# Side-chain substitutions in a nanobody against an Azospirillum cupin

The target is a cupin domain-containing protein from Azospirillum.

Target sequence: MSTLTVIENTADADVFTSSKLYPTAIAPTTPEVRVHVVHRSEDTGHTAGVWELTVGKCRLERTVDEVFVLLSGVWVLTADDGTVTTLRAGDTALLPKGWKGIGEVVETVRKVYATFPSRA

Starting nanobody, numbered sequentially like the target: QVQLQESGGGLVQAGGSLRLSCAASERISSFFAMGWFRQGPGKEREFAAAIDLITGRTYYADSVKGRFTISRDNDKNTVYLQMNSLKPDDTAVYYCAADKIYLGNPRTHEASFAYWGQGTQVTVSS

Predicted starting complex, target first:
């Protein structure tokens, strides 16, 4: 029998056990990422979880399609073509595989995400 | 505590082949990525190959592309690096690396990996 999984008050829940400098952080900024994985399927590669990134800039080169809801914070995404999108709490986005650009966290962001891998 | 154990290094003549193994102390399905870095004599450690353990996608440094192949065996909790057409410039200590944090970006930089093995020496003679 499959078990229902619930994170109560996800916007405020303390679900993280560790953090690390975002690997593509842009100096001098030092954004740190924290992740709580809720779902990971070995068969499909689908994942879902809660993700947090602190203030700073990162280079992003997306390898999966990702749908997410931003629960808190302000995140400014500047695509390589110059298109700027500002995301705030309550926004839902699809960040497609192959999207490239700069992500600037202006206020620490927390999101609930799901990913849909596709093979190249 | 995650532990990574490399094996399969050794001395080989130029043009030869070796297969490196990296065994993890827990199931590799708990990782989002694993990879191989190398450090040659007098050089900084550099990226060689990585595998995204969610998508199966593989990444290679230009200097090894077409000659090295990274693969995995979930049942044995092991990632492999098959190295063909070896050159003296491939002489290095090869390090296995792994990480448990979702990123959704390519994992070709040392900062992408939190866990590291002790390394295994590969020496390619001319």
């Amino acid at each position: 029998m499959s078990t229902l999984t619930v994170i109560e008050n996800t916007a405020d829940a303390d679900v993280f056990t560790s953090s690390k400098l975002y690997p593509t952080a842009i100096a001098p900024t030092t954004p740190e990422v924290r992740v709580h994985v809720v779902h990971r399927s070995e068969d499909t590669g689908h994942t879902a979880g809660v993700w947090e990134l602190t203030v700073g800039k990162c280079r992003l080169e997306r390898t999966v399609d990702e749908v997410f809801v931003l629960l808190s914070g302000v995140w400014v995404l500047t695509a390589d073509d110059g298109t700027v999108t500002t995301l705030r709490a309550g926004d839902t986005a699809l960040l497609p595989k192959g999207w490239k650009g700069i992500g600037e966290v202006v206020e620490t962001v927390r999101k609930v995400y799901a990913t849909f891998p596709s093979r190249a | 505590q995650v532990q990574l154990q490399e094996s399969g290094g050794g001395l080989v003549q130029a043009g030869g082949s070796l297969r490196l193994s990296c065994a993890a102390s827990e199931r590799i399905s708990s990782f989002f990525a694993m990879g191989w870095f190398r450090q040659g004599p007098g050089k900084e450690r550099e990226f060689a190959a990585a595998i995204d353990l969610i998508t199966g996608r593989t990444y290679y440094a230009d200097s090894v592309k077409g000659r090295f192949t990274i693969s995995r065996d979930n049942d044995k909790n092991t990632v492999y690096l098959q190295m063909n057409s070896l050159k003296p410039d491939d002489t290095a200590v090869y390090y296995c690396a792994a990480d448990k944090i979702y990123l959704g970006n390519p994992r070709t930089h040392e900062a992408s990996f939190a866990y590291w093995g002790q390394g295994t020496q590969v020496t390619v003679s001319s």

All structures and outcomes here are computed predictions, untested by experiment.

## Serine 29 to tyrosine

What happens on changing the binder's serine 29 to tyrosine, in CDR1?

Prediction: The candidate comes out ahead of the start and becomes the reference, the design that further substitutions build on and are compared with. Tyr29 keeps the backbone hydrogen bond to target Arg40 and still lies against target Glu42, now bonding to its backbone. Binder Arg27 gains a salt bridge with Glu42, and binder Phe32 and Leu53 engage Arg40 as Ile54 leaves it, so the benefit may be indirect.

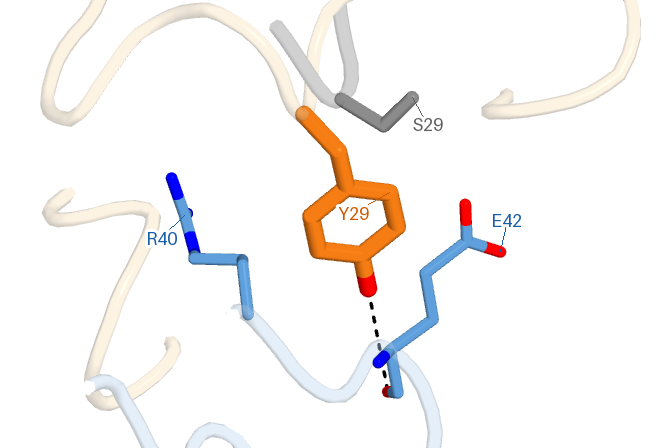
Serine 29 to tyrosine beside target Arg40 and Glu42, with the old side chain gray, the new one orange and target residues blue. These views use one predicted model apiece and draw its polar contacts as dashes; the text follows the consensus of the predictions, so the two can differ.

## Serine 112 to glutamate

How does serine 112 to glutamate fare in the binder's CDR3?

Prediction: It falls far behind, and no reliable binding pose emerges. Ser112 rests on target Pro23 and bonds through its backbone to target Lys20. Although a negative charge might suit that lysine, glutamate may be too long to fit.

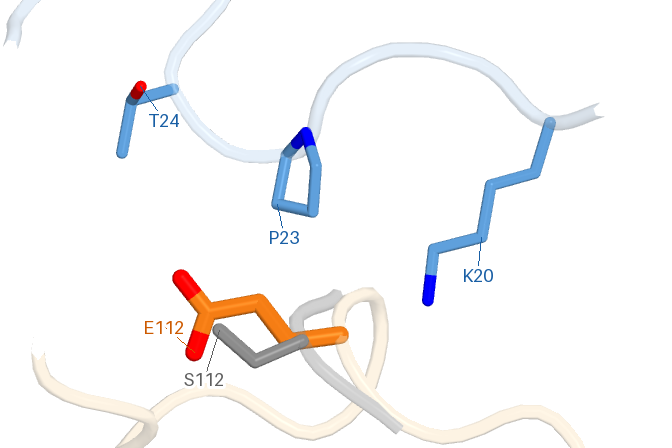
Serine 112 to glutamate, with target Lys20, Pro23 and Thr24.

## Isoleucine 101 to valine, tyrosine 102 to glutamate, leucine 103 to methionine

What follows when these neighbouring CDR3 residues change together?

Prediction: The candidate is about level with the reference, which stays. Val101 keeps target Lys20 and Val35 but exchanges Val33 for Ser18. Glu102 gives up tyrosine's broad packing and its bonds to target Arg62 and Glu66, bonding instead to Thr47 and Tyr113. Met103 retains leucine's contacts and adds target Val33. Gains and losses may cancel.

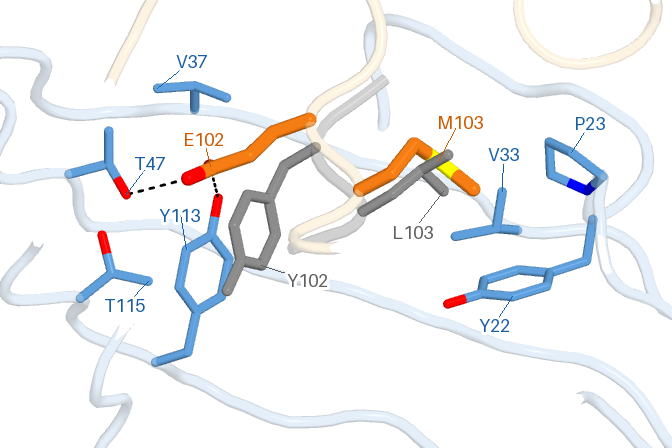
Tyrosine 102 to glutamate and leucine 103 to methionine, with target Tyr22, Val33, Thr47 and Tyr113.

## Arginine 27 to glutamate, tyrosine 102 to phenylalanine, leucine 103 to valine

What comes of reversing a CDR1 charge while trimming these CDR3 side chains?

Prediction: This combination lands far behind and cannot be placed with confidence. It removes the arginine paired with target Glu42, deletes the hydroxyl that probably bonds to target Arg62 and Glu66, and shortens the side chain covering target Tyr22 and Pro23. Any of these could be responsible.

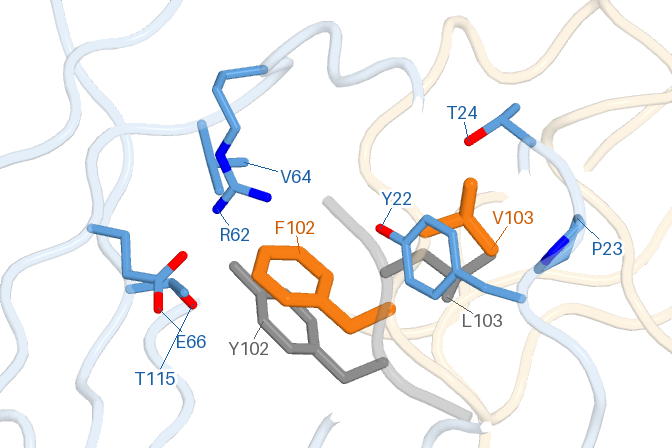
Tyrosine 102 to phenylalanine and leucine 103 to valine, with target Tyr22, Pro23, Arg62 and Glu66.

## Glycine 56 to glutamate

What does changing glycine 56 to glutamate do in the binder's CDR2?

Prediction: The substitution comes out ahead and is carried forward. Glycine had no lasting contact, whereas Glu56 lies against target Arg119 and forms a salt bridge with it. The backbones of binder Leu53 and Ile54 also bond to Arg119, suggesting that the acid holds this flexible arginine against the loop.

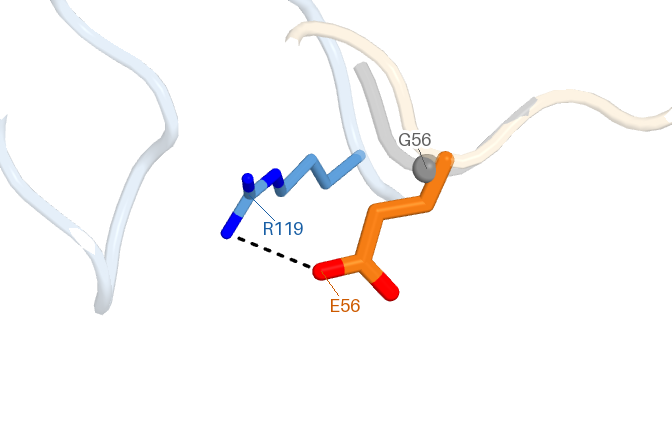
Glycine 56 to glutamate, with target Arg119.

## Serine 112 to glutamate, alongside Glu56

How does the binder's serine 112 to glutamate fare in the updated reference?

Prediction: Again it comes out far behind, with an uncertain pose. Ser112 still meets target Lys20 and Pro23, and the CDR2 change presumably makes no extra room there.

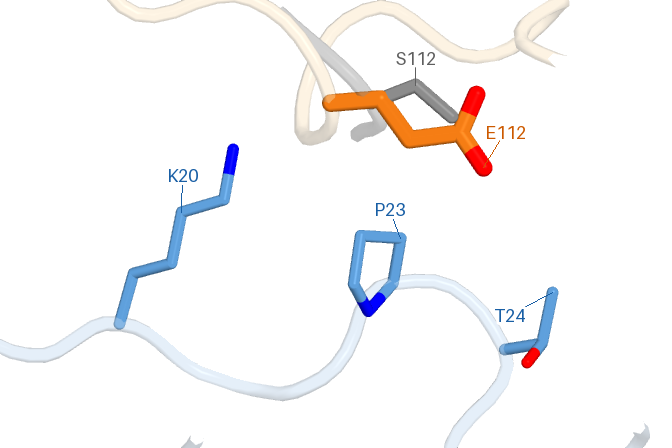
Serine 112 to glutamate, near target Lys20, Pro23 and Thr24.

## Isoleucine 54 to leucine, alanine 114 to serine

What results from reshaping a hydrophobic CDR2 side chain and adding a hydroxyl in CDR3?

Prediction: The pair comes out ahead, and both join the reference. Leu54 keeps isoleucine's contact with target Pro117, loses the backbone bond to target Arg119, and takes over target Val64 from binder Tyr102. Ser114 grazes target Lys20, where alanine made no consistent contact. Leucine's shape may suit the nonpolar patch, but neither substitution is tested alone.

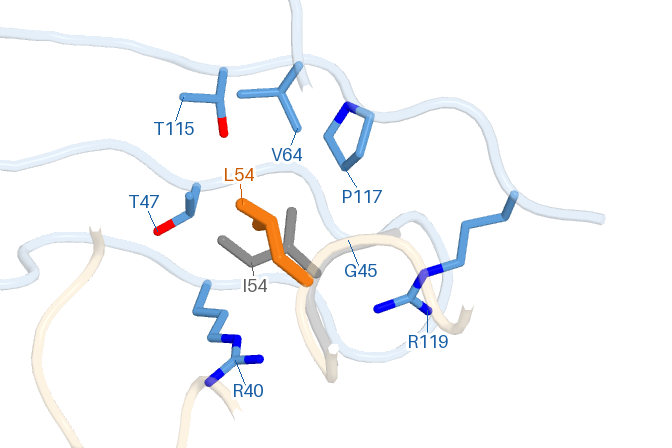
Isoleucine 54 to leucine, with target Thr47, Val64, Pro117 and Arg119.

## Tyrosine 29 to serine

What if binder position 29 returns to its starting residue?

Prediction: The reversal puts the candidate far behind. Serine preserves the backbone bond to target Arg40 and the packing against Glu42, so the contacts do not explain the drop.

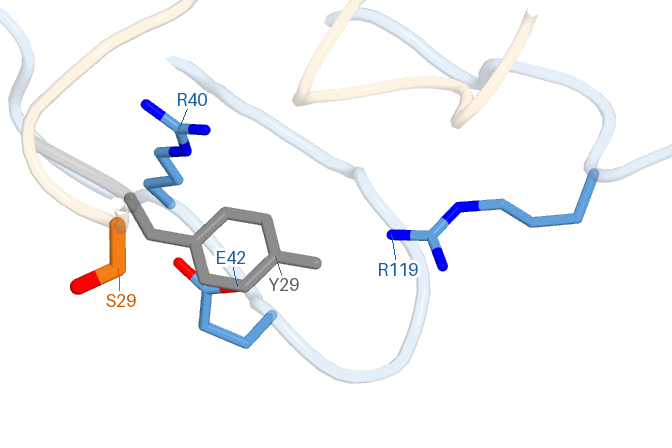
Tyrosine 29 to serine, with target Arg40, Glu42 and Arg119.

## Asparagine 105 to aspartate

How does the binder respond to asparagine 105 to aspartate in CDR3?

Prediction: It ends far behind, without a dependable pose. Asn105 hydrogen-bonds to target Tyr22 and the backbone of target Glu61. Aspartate has a similar shape but replaces a hydrogen-bond donor with a charge, which this version of the loop may accommodate poorly.

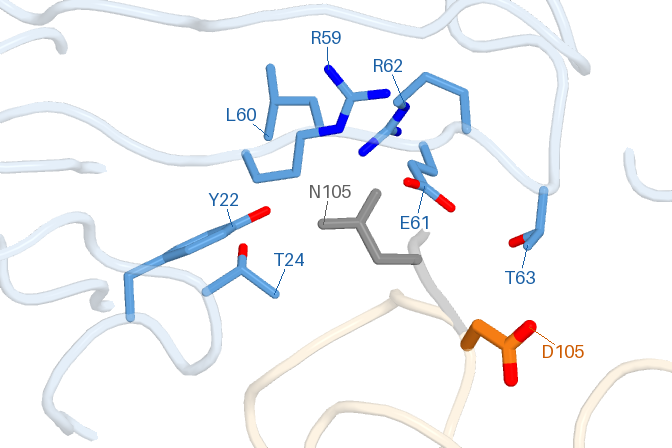
Asparagine 105 to aspartate, overlaid on the earlier pose, with target Tyr22, Glu61 and Arg62.

## Lysine 100 to isoleucine

What is the effect of lysine 100 to isoleucine, also in CDR3?

Prediction: The candidate drops far behind, and its placement is unresolved. Binder Lys100 has no persistent target partner, so contacts offer no explanation. A branched, hydrophobic residue might disturb the loop's shape.

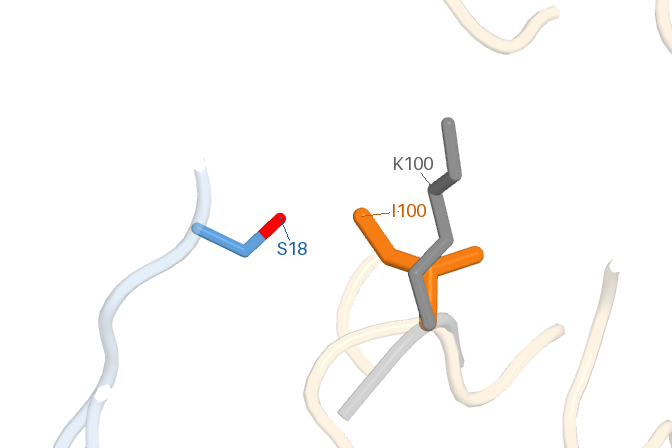
Lysine 100 to isoleucine, overlaid on the earlier pose, with target Ser18.

## Asparagine 105 to aspartate, serine 112 to glutamate

What happens when both acids enter CDR3 together?

Prediction: Together they come out far behind, as each does alone, and yield no trustworthy pose. The bonds of binder Asn105 to target Tyr22 and Glu61, and of binder Ser112 to target Lys20, may all be disrupted.

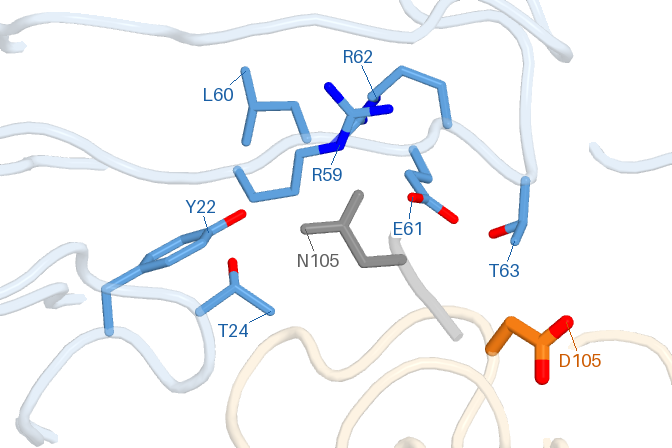
Asparagine 105 to aspartate in the paired candidate, overlaid on the earlier pose, with target Tyr22, Glu61 and Arg62.

## Aspartate 99 to proline

Where does aspartate 99 to proline, near the start of CDR3, leave the binder?

Prediction: Far behind the reference, with no convincing pose. Asp99 forms a salt bridge with target Lys20. Proline removes that charge and restricts the backbone, and either effect could matter.

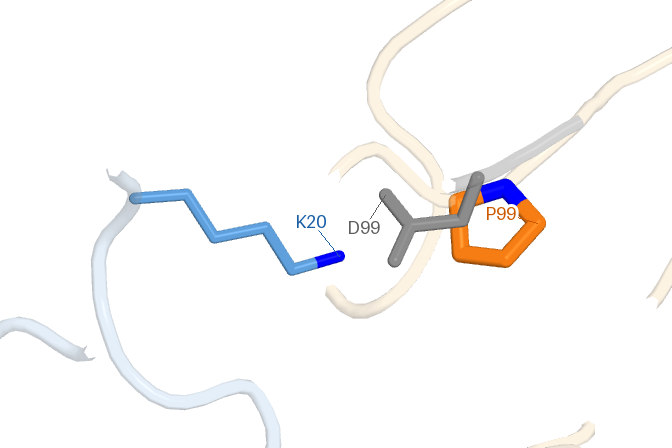
Aspartate 99 to proline, overlaid on the earlier pose, with target Lys20.

## Threonine 55 to serine

What does removing this methyl group from CDR2 do?

Prediction: The candidate comes out behind. Binder Thr55 brushes target Thr63, Val64, Pro117, Ser118 and Arg119, while serine reaches only Thr63 and Val64. Despite added packing elsewhere, the methyl may be missed as a space filler.

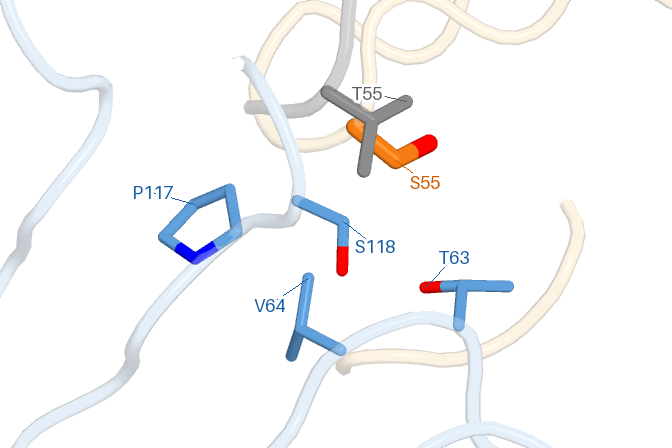
Threonine 55 to serine, with target Thr63, Val64, Pro117 and Ser118.

## Asparagine 105 to methionine

How does a longer, nonpolar side chain fare at binder position 105?

Prediction: Methionine trails far behind and leaves the pose in doubt. It cannot reproduce asparagine's hydrogen bonds to target Tyr22 and Glu61, which suggests that the site prefers a short polar group.

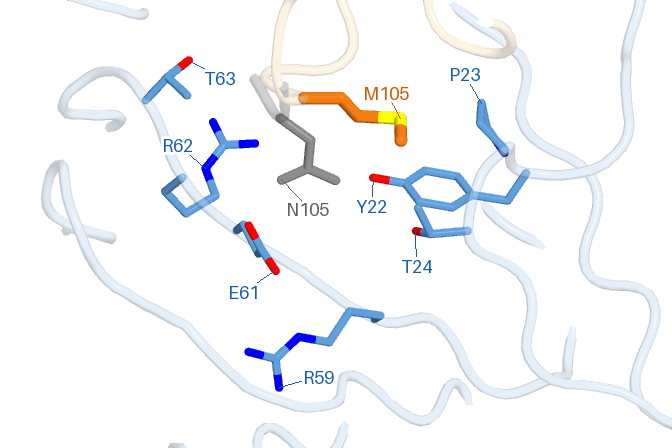
Asparagine 105 to methionine, with target Tyr22, Glu61 and Arg62.

## Leucine 103 to glycine

What follows from leucine 103 to glycine in the binder's CDR3?

Prediction: This candidate is far behind, with no settled placement. Leucine covers target Tyr22 and Pro23 while its backbone bonds to target Arg62. Glycine has no side chain to pack and probably loosens the loop, whereas methionine earlier preserved these contacts.

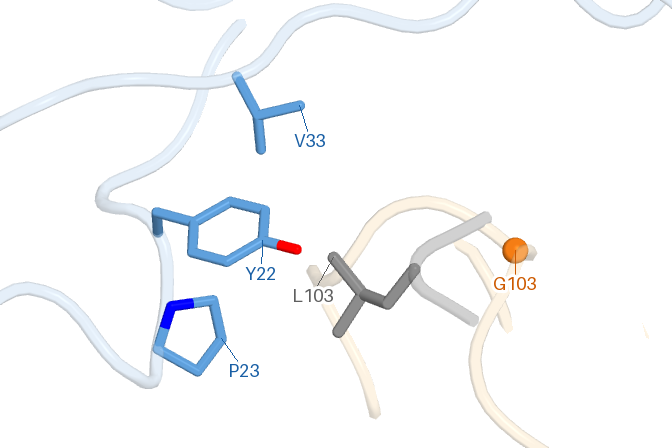
Leucine 103 to glycine, with target Tyr22, Pro23 and Val33.

## Tyrosine 29 to serine, asparagine 105 to aspartate

How do these CDR1 and CDR3 substitutions behave together?

Prediction: They come out far behind, and the binder shifts on the target. Asp105 only skims target Thr63, without asparagine's bonds to Tyr22 and Glu61. Ser29 keeps its backbone bond to target Arg40 but leaves Glu42. Binder Arg27 loses its salt bridge, and binder Leu53 its bonds to target Arg40 and Arg119.

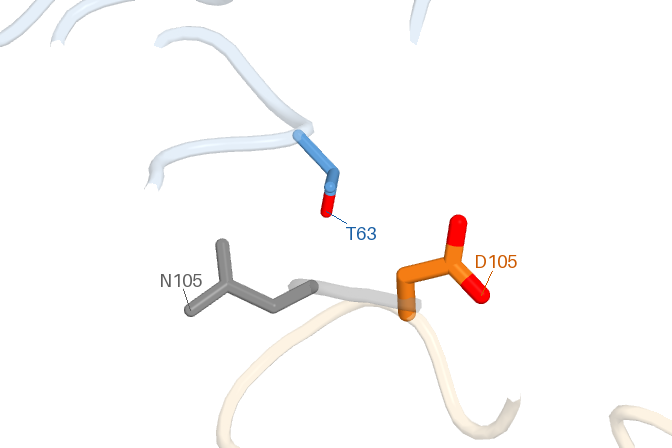
Asparagine 105 to aspartate beside target Thr63, with the old binder overlaid on the new pose.

## Asparagine 105 to aspartate, arginine 107 to phenylalanine

What if the aspartate arrives while a nearby CDR3 arginine becomes aromatic?

Prediction: The result is roughly a tie, so the reference stands. Asp105 keeps the bonds to target Tyr22 and the Glu61 backbone and adds a salt bridge with target Arg62. Binder Arg107 sat near the similarly charged target Lys20, while Phe107 makes no stable contact. Since aspartate alone falls far behind, the change at 107 compensates, perhaps by easing repulsion or freeing Asp105 from a competing partner within the loop.

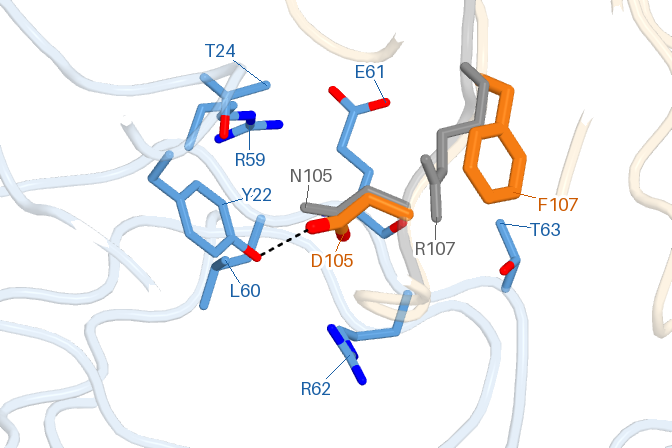
Asparagine 105 to aspartate and arginine 107 to phenylalanine, with target Tyr22, Glu61 and Arg62.

## Tyrosine 29 to serine, asparagine 105 to aspartate, arginine 107 to phenylalanine

How does that CDR3 pair fare with serine at binder position 29?

Prediction: The candidate comes out ahead, and all three substitutions are kept. Asp105 again adds the salt bridge with target Arg62, and the like charge near target Lys20 is gone. Binder Leu54 now lies along target Gly45, His46 and Thr47, although binder residues 27 and 29 release target Glu42 and binder Leu53 loses its backbone bonds.

Only Ser29 separates this candidate from the previous one, so a substitution that was costly alone helps here. The smaller residue may let the binder settle differently, though the contacts do not establish why.

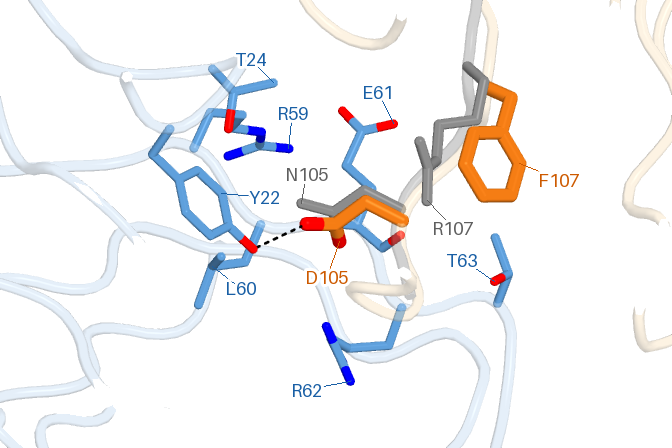
Asparagine 105 to aspartate and arginine 107 to phenylalanine in the Ser29 candidate, with target Tyr22, Glu61 and Arg62.

## What this target wants from a binder

That last candidate is the best overall, far ahead of the start in the prediction and with a confidently modelled interface. It carries Leu54, Glu56, Asp105, Phe107 and Ser114, with Ser29 restored.

Final sequence: QVQLQESGGGLVQAGGSLRLSCAASERISSFFAMGWFRQGPGKEREFAAAIDLLTERTYYADSVKGRFTISRDNDKNTVYLQMNSLKPDDTAVYYCAADKIYLGDPFTHEASFSYWGQGTQVTVSS

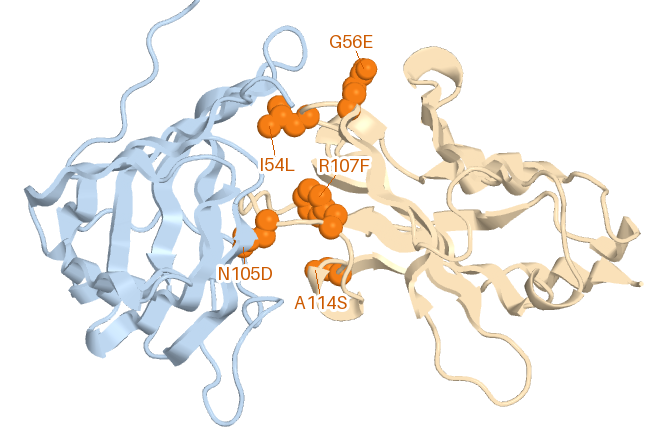
The final complex, with the target pale blue, the binder pale orange and side chains that differ from the start as orange spheres.

The predictions favor an interface carried largely by CDR3. Binder Asp99 pairs with target Lys20, and small Ser112 bonds to the same lysine through its backbone. Hydrophobic side chains at binder positions 101 and 103 cover target Val35, Tyr22, Pro23 and Val33, while binder Gly104 and Pro106 meet target Thr63. Binder position 105 suits a short polar residue: asparagine, or aspartate when phenylalanine replaces Arg107. Tyr102 changes partners between models, so its requirements are less clear.

Outside CDR3, the predictions favor CDR1 backbone bonds to target Arg40, a hydrophobic residue at binder position 54 and threonine at 55. Glutamate at 56 helps when introduced, though its salt bridge with target Arg119 is not among the final contacts.

In the binder, they disfavor glutamate at 112, proline at 99, isoleucine at 100, glycine at 103 and methionine at 105. Positions 29, 105 and 107 are best judged together, because the predicted effect of a substitution there can depend on the others.